Interviewer: The target is a Desulfovibrio large polyvalent protein associated domain-containing protein, possibly just one domain: MEDANGIYYYPNPSLPQVRVYVRRAEDGTIEFRMWDAEHDEVWEKHGWISMDVVNAAIELFGTERGDNWHPEAIYDASVAEALLQDKERK

The starting binder is a nanobody: QVKLEESGGGLVQAGGSLRLSCAASGSTSSLFDMGWFRQAPGKEREFVADIYLPLGSPYYADSVKGRFTIYRDNYKNTVYLQMNSLKPEDTAVYYCNAVDLQGLAVYWGQGTQVTVSS

Predicted structure:
């Protein structure tokens, strides 16, 4: 999906009011930005978050948070890479 | 910084219900998720339920699925745990937890006691 803010996907297709925008930073790193139609402050307060930060959080907190904590399911690098590659072909 | 304050614990008979609340204050709009863990005497702390905050998507430990419901209040930075069909093995101190991914920080509440008598 794409609009004036860029390329995005739905982390939960049943909740289309929440989107994750994706971009490739100049260093090649995938970055994510959460958008919520019902909470305008999310765009500003979450900001662009790199895949490196998501991975660091998993490494630091994953054992403590247990088997059901999957921030990579929300900030999904595989979906982001697929969307970015598809745009780059066009 | 973020402060988490739990409430709603207490004594209840088996088969009863309680609702726990966790109110977050401070720099709360960047929190990624909020949830609940519990620790019974002599046991390790265990995961109970969590909710991804922008999504509102909940997930649960197997031991509480179908009995417990986590949800958030859209008007407040508050997360609730509705606990139904309570059993004596649910007796524990329940801790609220939250993660700020961008800040690489985890926050814990002080806990609220839930006691389920047979």
């Amino acid at each position: 999906m794409e609009d004036a803010n860029g390329i995005y996907y739905y982390p939960n297709p049943s909740l289309p009011q929440v989107r994750v925008y994706v971009r490739r930073a100049e260093d090649g790193t995938i970055e994510f930005r959460m958008w919520d139609a019902e909470h305008d402050e999310v765009w500003e307060k979450h900001g662009w978050i790199s895949m490196d930060v998501v991975n660091a959080a998993i490494e630091l907190f994953g054992t403590e948070r247990g088997d059901n904590w999957h921030p990579e399911a929300i900030y999904d690098a595989s979906v982001a890479e697929a969307l970015l590659q598809d745009k780059e072909r066009k | 910084q973020v402060k988490l304050e739990e409430s709603g614990g207490g004594l209840v008979q088996a088969g009863g219900s309680l609702r726990l609340s966790c109110a977050a204050s401070g720099s709360t709009s960047s929190l990624f998720d909020m949830g609940w863990f519990r620790q019974a005497p002599g046991k390790e702390r265990e995961f109970v339920a969590d909710i991804y905050l922008p999504l509102g998507s909940p997930y649960y430990a197997d031991s509480v699925k179908g009995r417990f419901t986590i949800y958030r209040d859209n008007y407040k930075n508050t997360v609730y745990l509705q606990m139904n069909s309570l059993k004596p093995e649910d007796t524990a101190v329940y801790y609220c937890n939250a993660v700020d991914l961008q800040g690489l920080a985890v926050y814990w509440g002080q806990g609220t006691q839930v006691t389920v008598s047979s």

How does it sit?

Designer: Numbering each chain sequentially, binder D33, D50 and N97 converge on target R65. Binder F32 and L55 meet a hydrophobic patch around target I74, while CDR3 lies against target A57, L60 and F61. Every structure and outcome here comes from computation, not experiment.

Interviewer: Is the binder mutant D50Y+V99L beneficial, detrimental or neutral?

Designer: CDR2's D50 salt-bridges target R65, and CDR3's V99 touches target F61 and W69. The prediction is beneficial, making this the baseline. Y50 rests against R65, and L99 adds R65 to valine's partners. Leucine may fill the space better, though either change could be responsible.

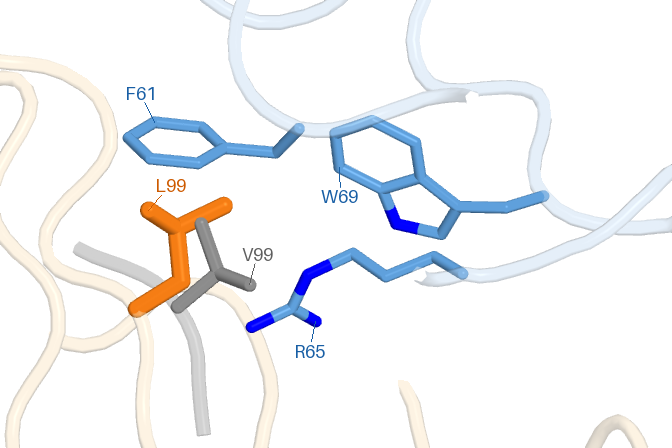
V99L beside target F61, R65 and W69, with the old side chain gray, the new orange and target residues blue. The close-ups each come from a single predicted structure, whose polar contacts are dashed; a bond that most other predictions lack is treated as absent in the text.

Interviewer: Would S29Q+L104I gain or lose affinity?

Designer: CDR1's S29 touches target E41 and K45; CDR3's L104 covers target V53, A56, A57 and L60. A large loss is predicted. Q29 only grazes K45, and I104 keeps V53 but trades the rest for F61. Isoleucine's early branch may fit this helix poorly.

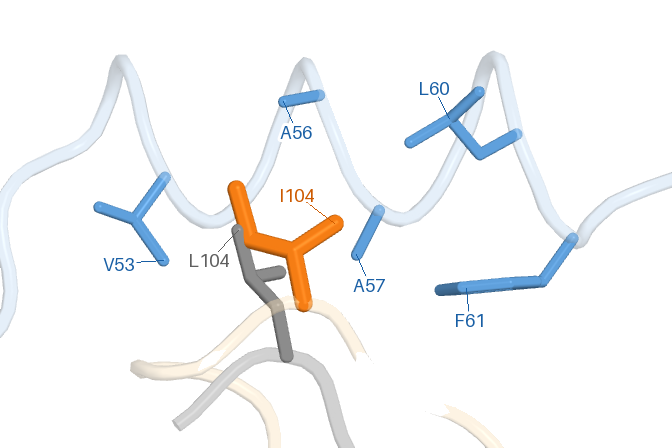
L104I with target V53, A56, A57, L60 and F61.

Interviewer: Does S29A+S30T+Y50L+N97H undermine the baseline?

Designer: S29 meets target E41 and K45, which S30 brushes. Y50 leans on target R65, and N97 hydrogen-bonds to it. No, the mutant is predicted to build on the baseline, and replaces it. Those contacts persist, T30 settles against K45, and binder Q102 bonds to target H46's backbone. Threonine's extra methyl may help, but no change is isolated.

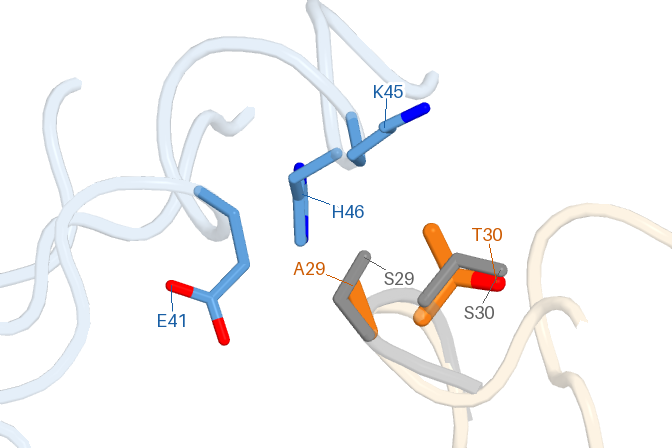
S29A+S30T near target E41, K45 and H46.

Interviewer: How would you label F32I+L50Y+Y59V+H97T?

Designer: F32 nestles among target W69, P71, I74 and Y75. L50 and H97 engage target R65, and Y59 touches target N68. Detrimental, by prediction. Positions 50, 59 and 97 keep their partners, but I32 loses I74 and only skims the others, suggesting this patch prefers a broad ring.

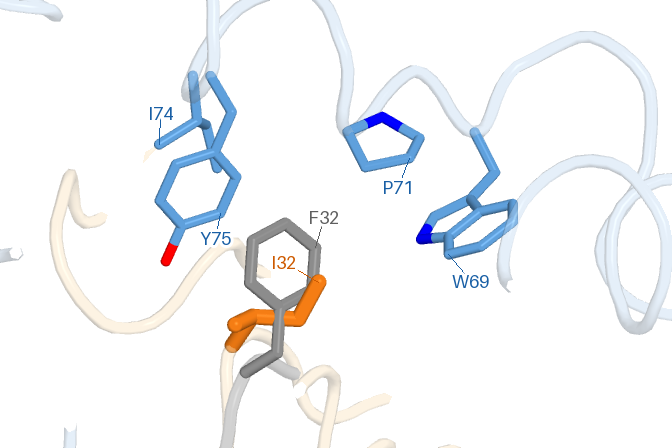
F32I with target W69, P71, I74 and Y75.

Interviewer: Which way does affinity go with D33N+L99I?

Designer: D33 salt-bridges target R65 and hydrogen-bonds to target W69; L99 touches both, plus F61. Predicted affinity falls sharply. No reliable placement emerges, so losing the charge that pairs with R65 is only a plausible explanation.

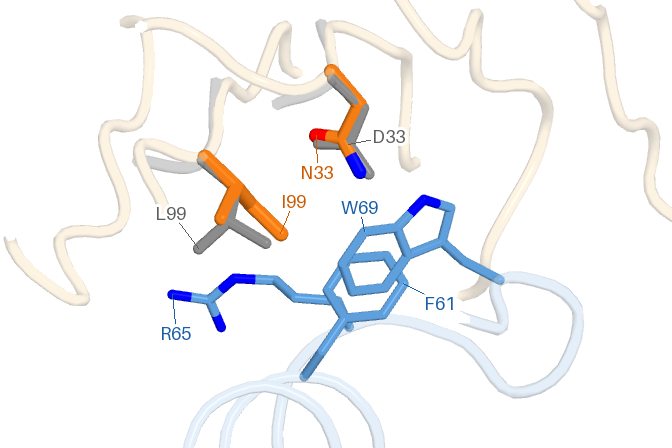
D33N+L99I near target F61, R65 and W69.

Interviewer: Does D33S+L50D+Y52L+H97N weaken or strengthen the baseline?

Designer: D33, L50 and H97 surround target R65. Y52 touches target W69 and I74 and bonds to H70's backbone. It is predicted to weaken it greatly. S33 has no stable partner, D50 turns to W69, and L52 drops the backbone bond. N97 still bonds to R65, but the missing salt bridge probably matters.

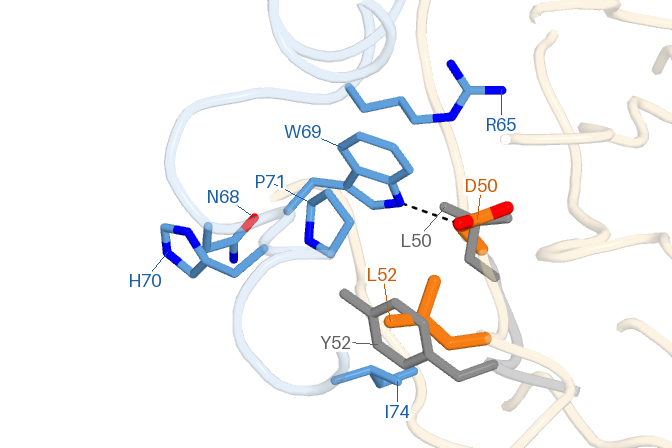
L50D+Y52L with target R65, N68, W69, H70, P71 and I74.

Interviewer: What label fits F32I+L55T+H97Y+L99E?

Designer: F32 and L55 share target I74, with L55 also reaching P11 and V18; H97 and L99 meet target R65. The computed verdict is strongly detrimental. The pose is uncertain, but shrinking hydrophobic residues and putting a charge beside target F61 could both hurt.

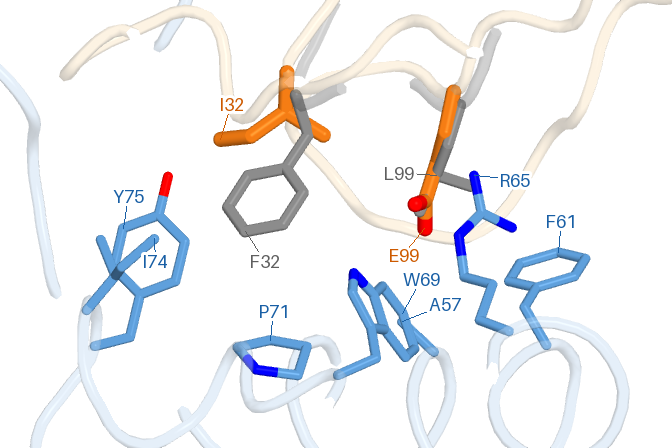
F32I+L99E laid onto the baseline pose, with target A57, F61, R65, W69, P71, I74 and Y75.

Interviewer: Should D33S+Q102L bind more or less tightly?

Designer: D33 pairs with target R65, while Q102 touches target H46 and I49 and bonds to H46's backbone. Far less tightly, the prediction says. No dependable pose supports an explanation, though serine lacks the charge and leucine's side chain cannot hydrogen-bond.

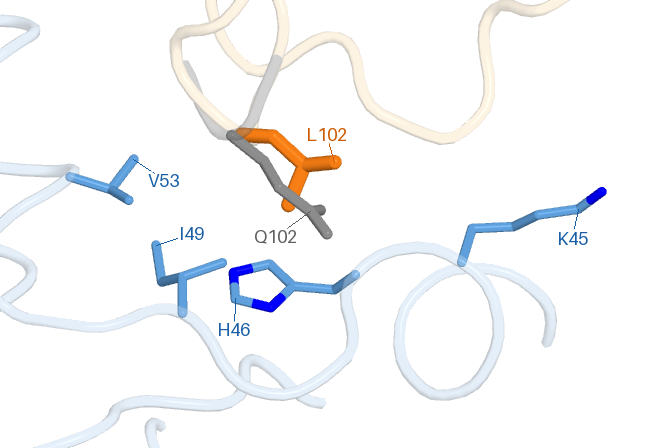
Q102L laid onto the baseline pose, near target K45, H46, I49 and V53.

Interviewer: Does F32W+L55F undermine the existing fit?

Designer: F32 sits against target W69, P71, I74 and Y75, and L55 against P11, V18 and I74. Yes, as modelled. W32 exchanges W69 for target M34, and F55 adds target L15. The contacts don't clearly explain the decline; larger rings may simply fit less comfortably.

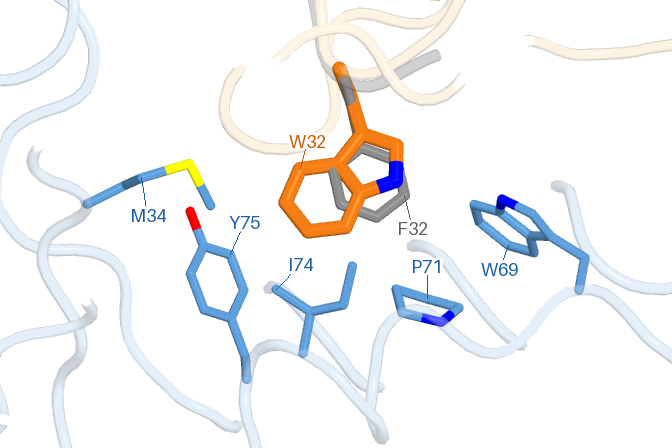
F32W with target M34, W69, P71, I74 and Y75.

Interviewer: Is D33G+L50V helpful, harmful or neutral?

Designer: Both original residues engage target R65, and D33 also bonds to W69. It is predicted to be very harmful. G33 scarcely reaches W69, V50 shifts onto it, and binder F47 loses R65 too. The arginine seems poorly held.

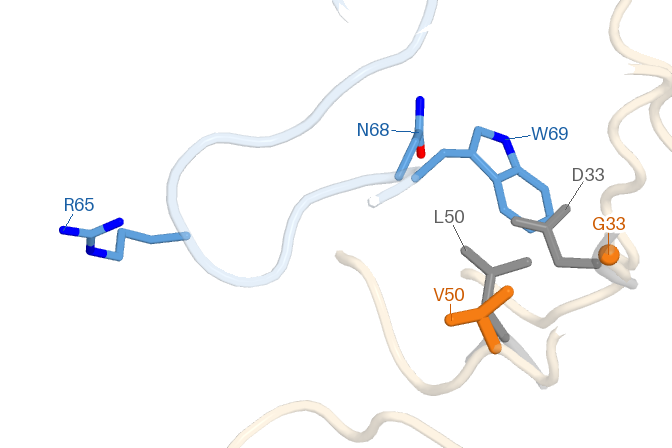
D33G+L50V near target R65, N68 and W69.

Interviewer: What happens to affinity with D33S+L50D+P58T+V106A?

Designer: D33 and L50 flank target R65, P58 has no consistent partner, and V106 touches target F61. Expect a large loss. S33 only brushes W69, T58 stays unengaged, and A106 keeps F61. D50 takes over the R65 salt bridge and W69 bond without rescuing the mutant, suggesting the acid's position matters.

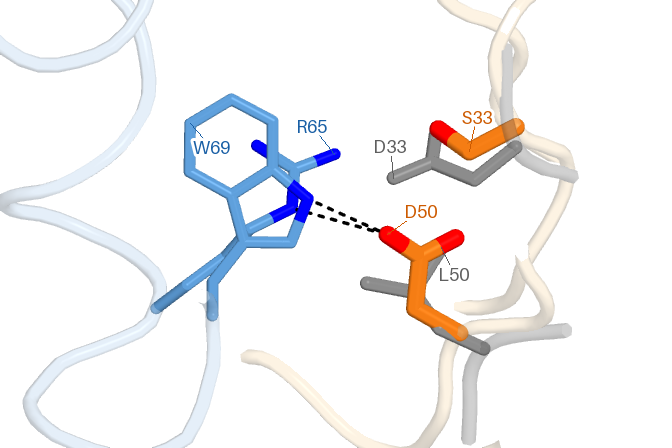
D33S+L50D with target R65 and W69.

Interviewer: Does Y52P+L99V build on the baseline or undercut it?

Designer: Y52 engages target W69, H70 and I74; L99 touches target F61, R65 and W69. The prediction has it badly undercut, with no trustworthy pose. The starting design accommodates V99, so I suspect proline, which removes the aromatic ring and constrains CDR2.

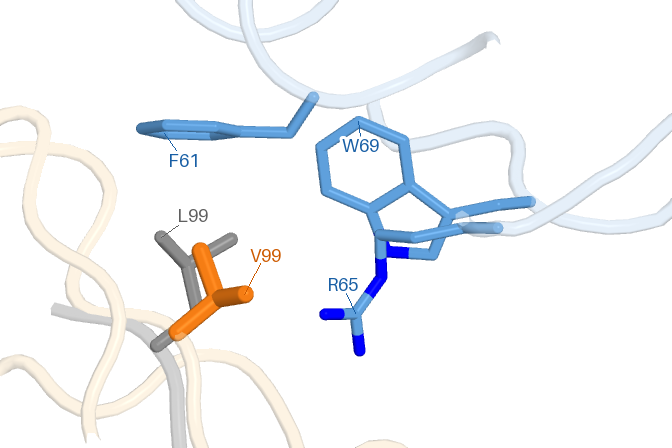
L99V beside target F61, R65 and W69.

Interviewer: Which label goes on A29T+F32L?

Designer: A29 touches target E41 and K45, and F32 spans target W69, P71, I74 and Y75. Detrimental is the prediction. T29 loses E41, L32 loses I74 and Y75, and binder T30 leaves K45. Leucine apparently covers less than phenylalanine, though threonine may contribute.

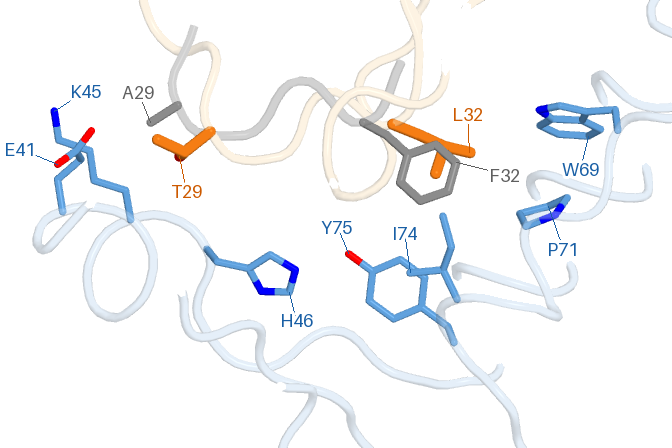
A29T+F32L with target E41, K45, H46, W69, P71, I74 and Y75.

Interviewer: Does affinity rise or fall with T30K+Y52W+L55E+L104I?

Designer: T30 meets target K45, Y52 and L55 share target I74, and L104 lines the target helix from V53 to L60. It falls steeply in the prediction. K30 and E55 make only glancing contacts, W52 keeps only I74, and I104 again loses L60. Glutamate probably suits leucine's hydrophobic site poorly.

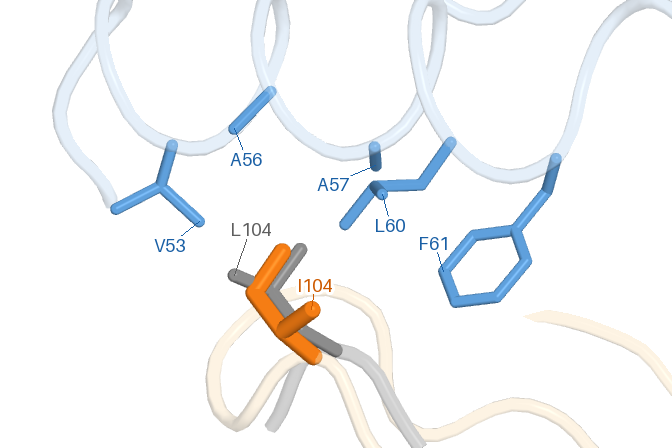
L104I against target V53, A56, A57, L60 and F61.

Interviewer: Does L99D+V106M undermine the baseline?

Designer: Both original residues touch target F61, with L99 also reaching R65 and W69. Yes, severely, as computed. No convincing pose forms. Despite the nearby arginine, burying an acid among aromatic rings may be costly.

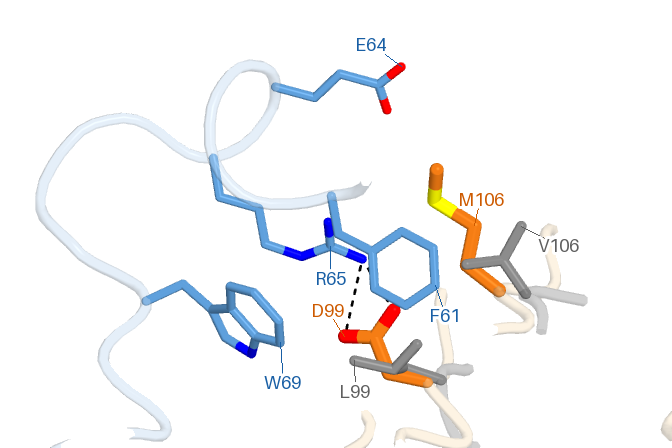
L99D+V106M near target F61, E64, R65 and W69.

Interviewer: How would you classify L50Y+H97Q+Q102Y+V106E?

Designer: L50 and H97 engage target R65, Q102 meets target H46 and I49, and V106 touches target F61. It is predicted to be strongly detrimental. Y50 and Q97 retain R65, but Y102 loses H46 and its backbone bond, and E106 sets a charge against F61. Either could account for the drop.

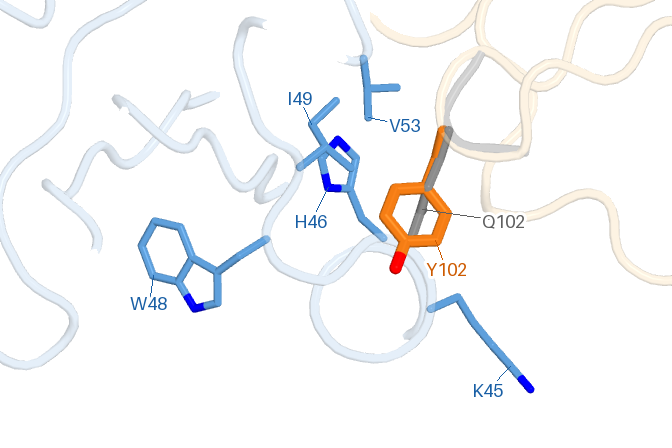
Q102Y with target K45, H46, W48, I49 and V53.

Interviewer: Would L50A+H97N gain or lose affinity?

Designer: L50 rests on target R65, and H97 hydrogen-bonds to it. A gain is predicted, making this the baseline. A50 has no steady partner, while N97 keeps the bond. Binder F37 now reaches R65, and binder D62 bonds to target N68 as Y59 leaves it. Smaller residues may let the framework settle closer.

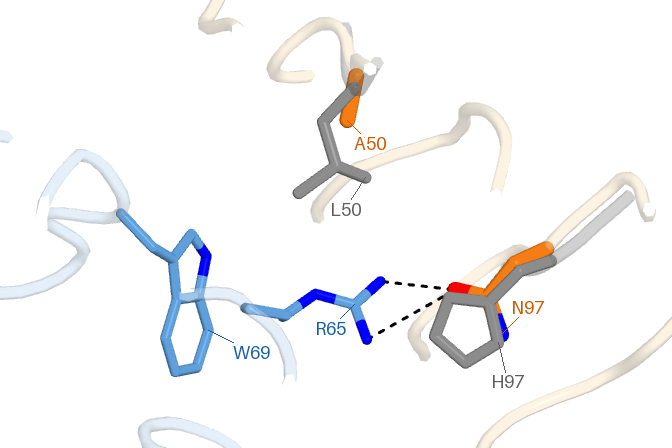
L50A+H97N beside target R65 and W69.

Interviewer: Does A29L+T30K strengthen or weaken the baseline?

Designer: A29 touches target E41, and both residues meet target K45. It is predicted to weaken it greatly. K30 salt-bridges E41, but L29 loses its partners and binder F32 leaves target W69, P71 and I74. The longer side chains seem to displace CDR1.

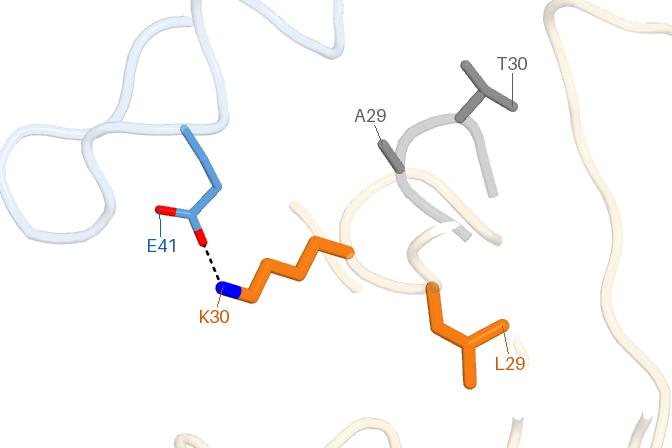
A29L+T30K near target E41, with the old binder laid onto the new pose.

Interviewer: Which design comes out best overall?

Designer: The one carrying S29A+S30T+D50A+V99L, with N97 restored. Its modelled interface is confident, and it is predicted to bind far better than the start: QVKLEESGGGLVQAGGSLRLSCAASGSTATLFDMGWFRQAPGKEREFVAAIYLPLGSPYYADSVKGRFTIYRDNYKNTVYLQMNSLKPEDTAVYYCNALDLQGLAVYWGQGTQVTVSS

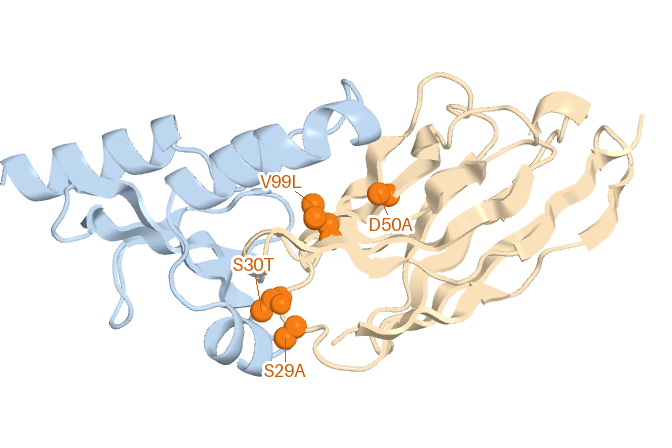
The final complex, with the target pale blue, the binder pale orange and side chains differing from the start as orange spheres.

Interviewer: What does this target want from a binder?

Designer: The predictions favor surrounding target R65 with aspartate at binder position 33, a hydrogen-bonding residue at 97 and leucine at 99; position 50 can be small and uncharged. They favor F32, Y52 and L55 around target I74, Q102 at target H46, L104 and V106 along the target helix ending at F61, and compact residues at 29 and 30.

They argue against removing D33, resizing F32, lengthening 29 and 30, using isoleucine at 104, or placing acids at 55, 99 or 106. Since every mutant combines changes, each individual preference remains an inference.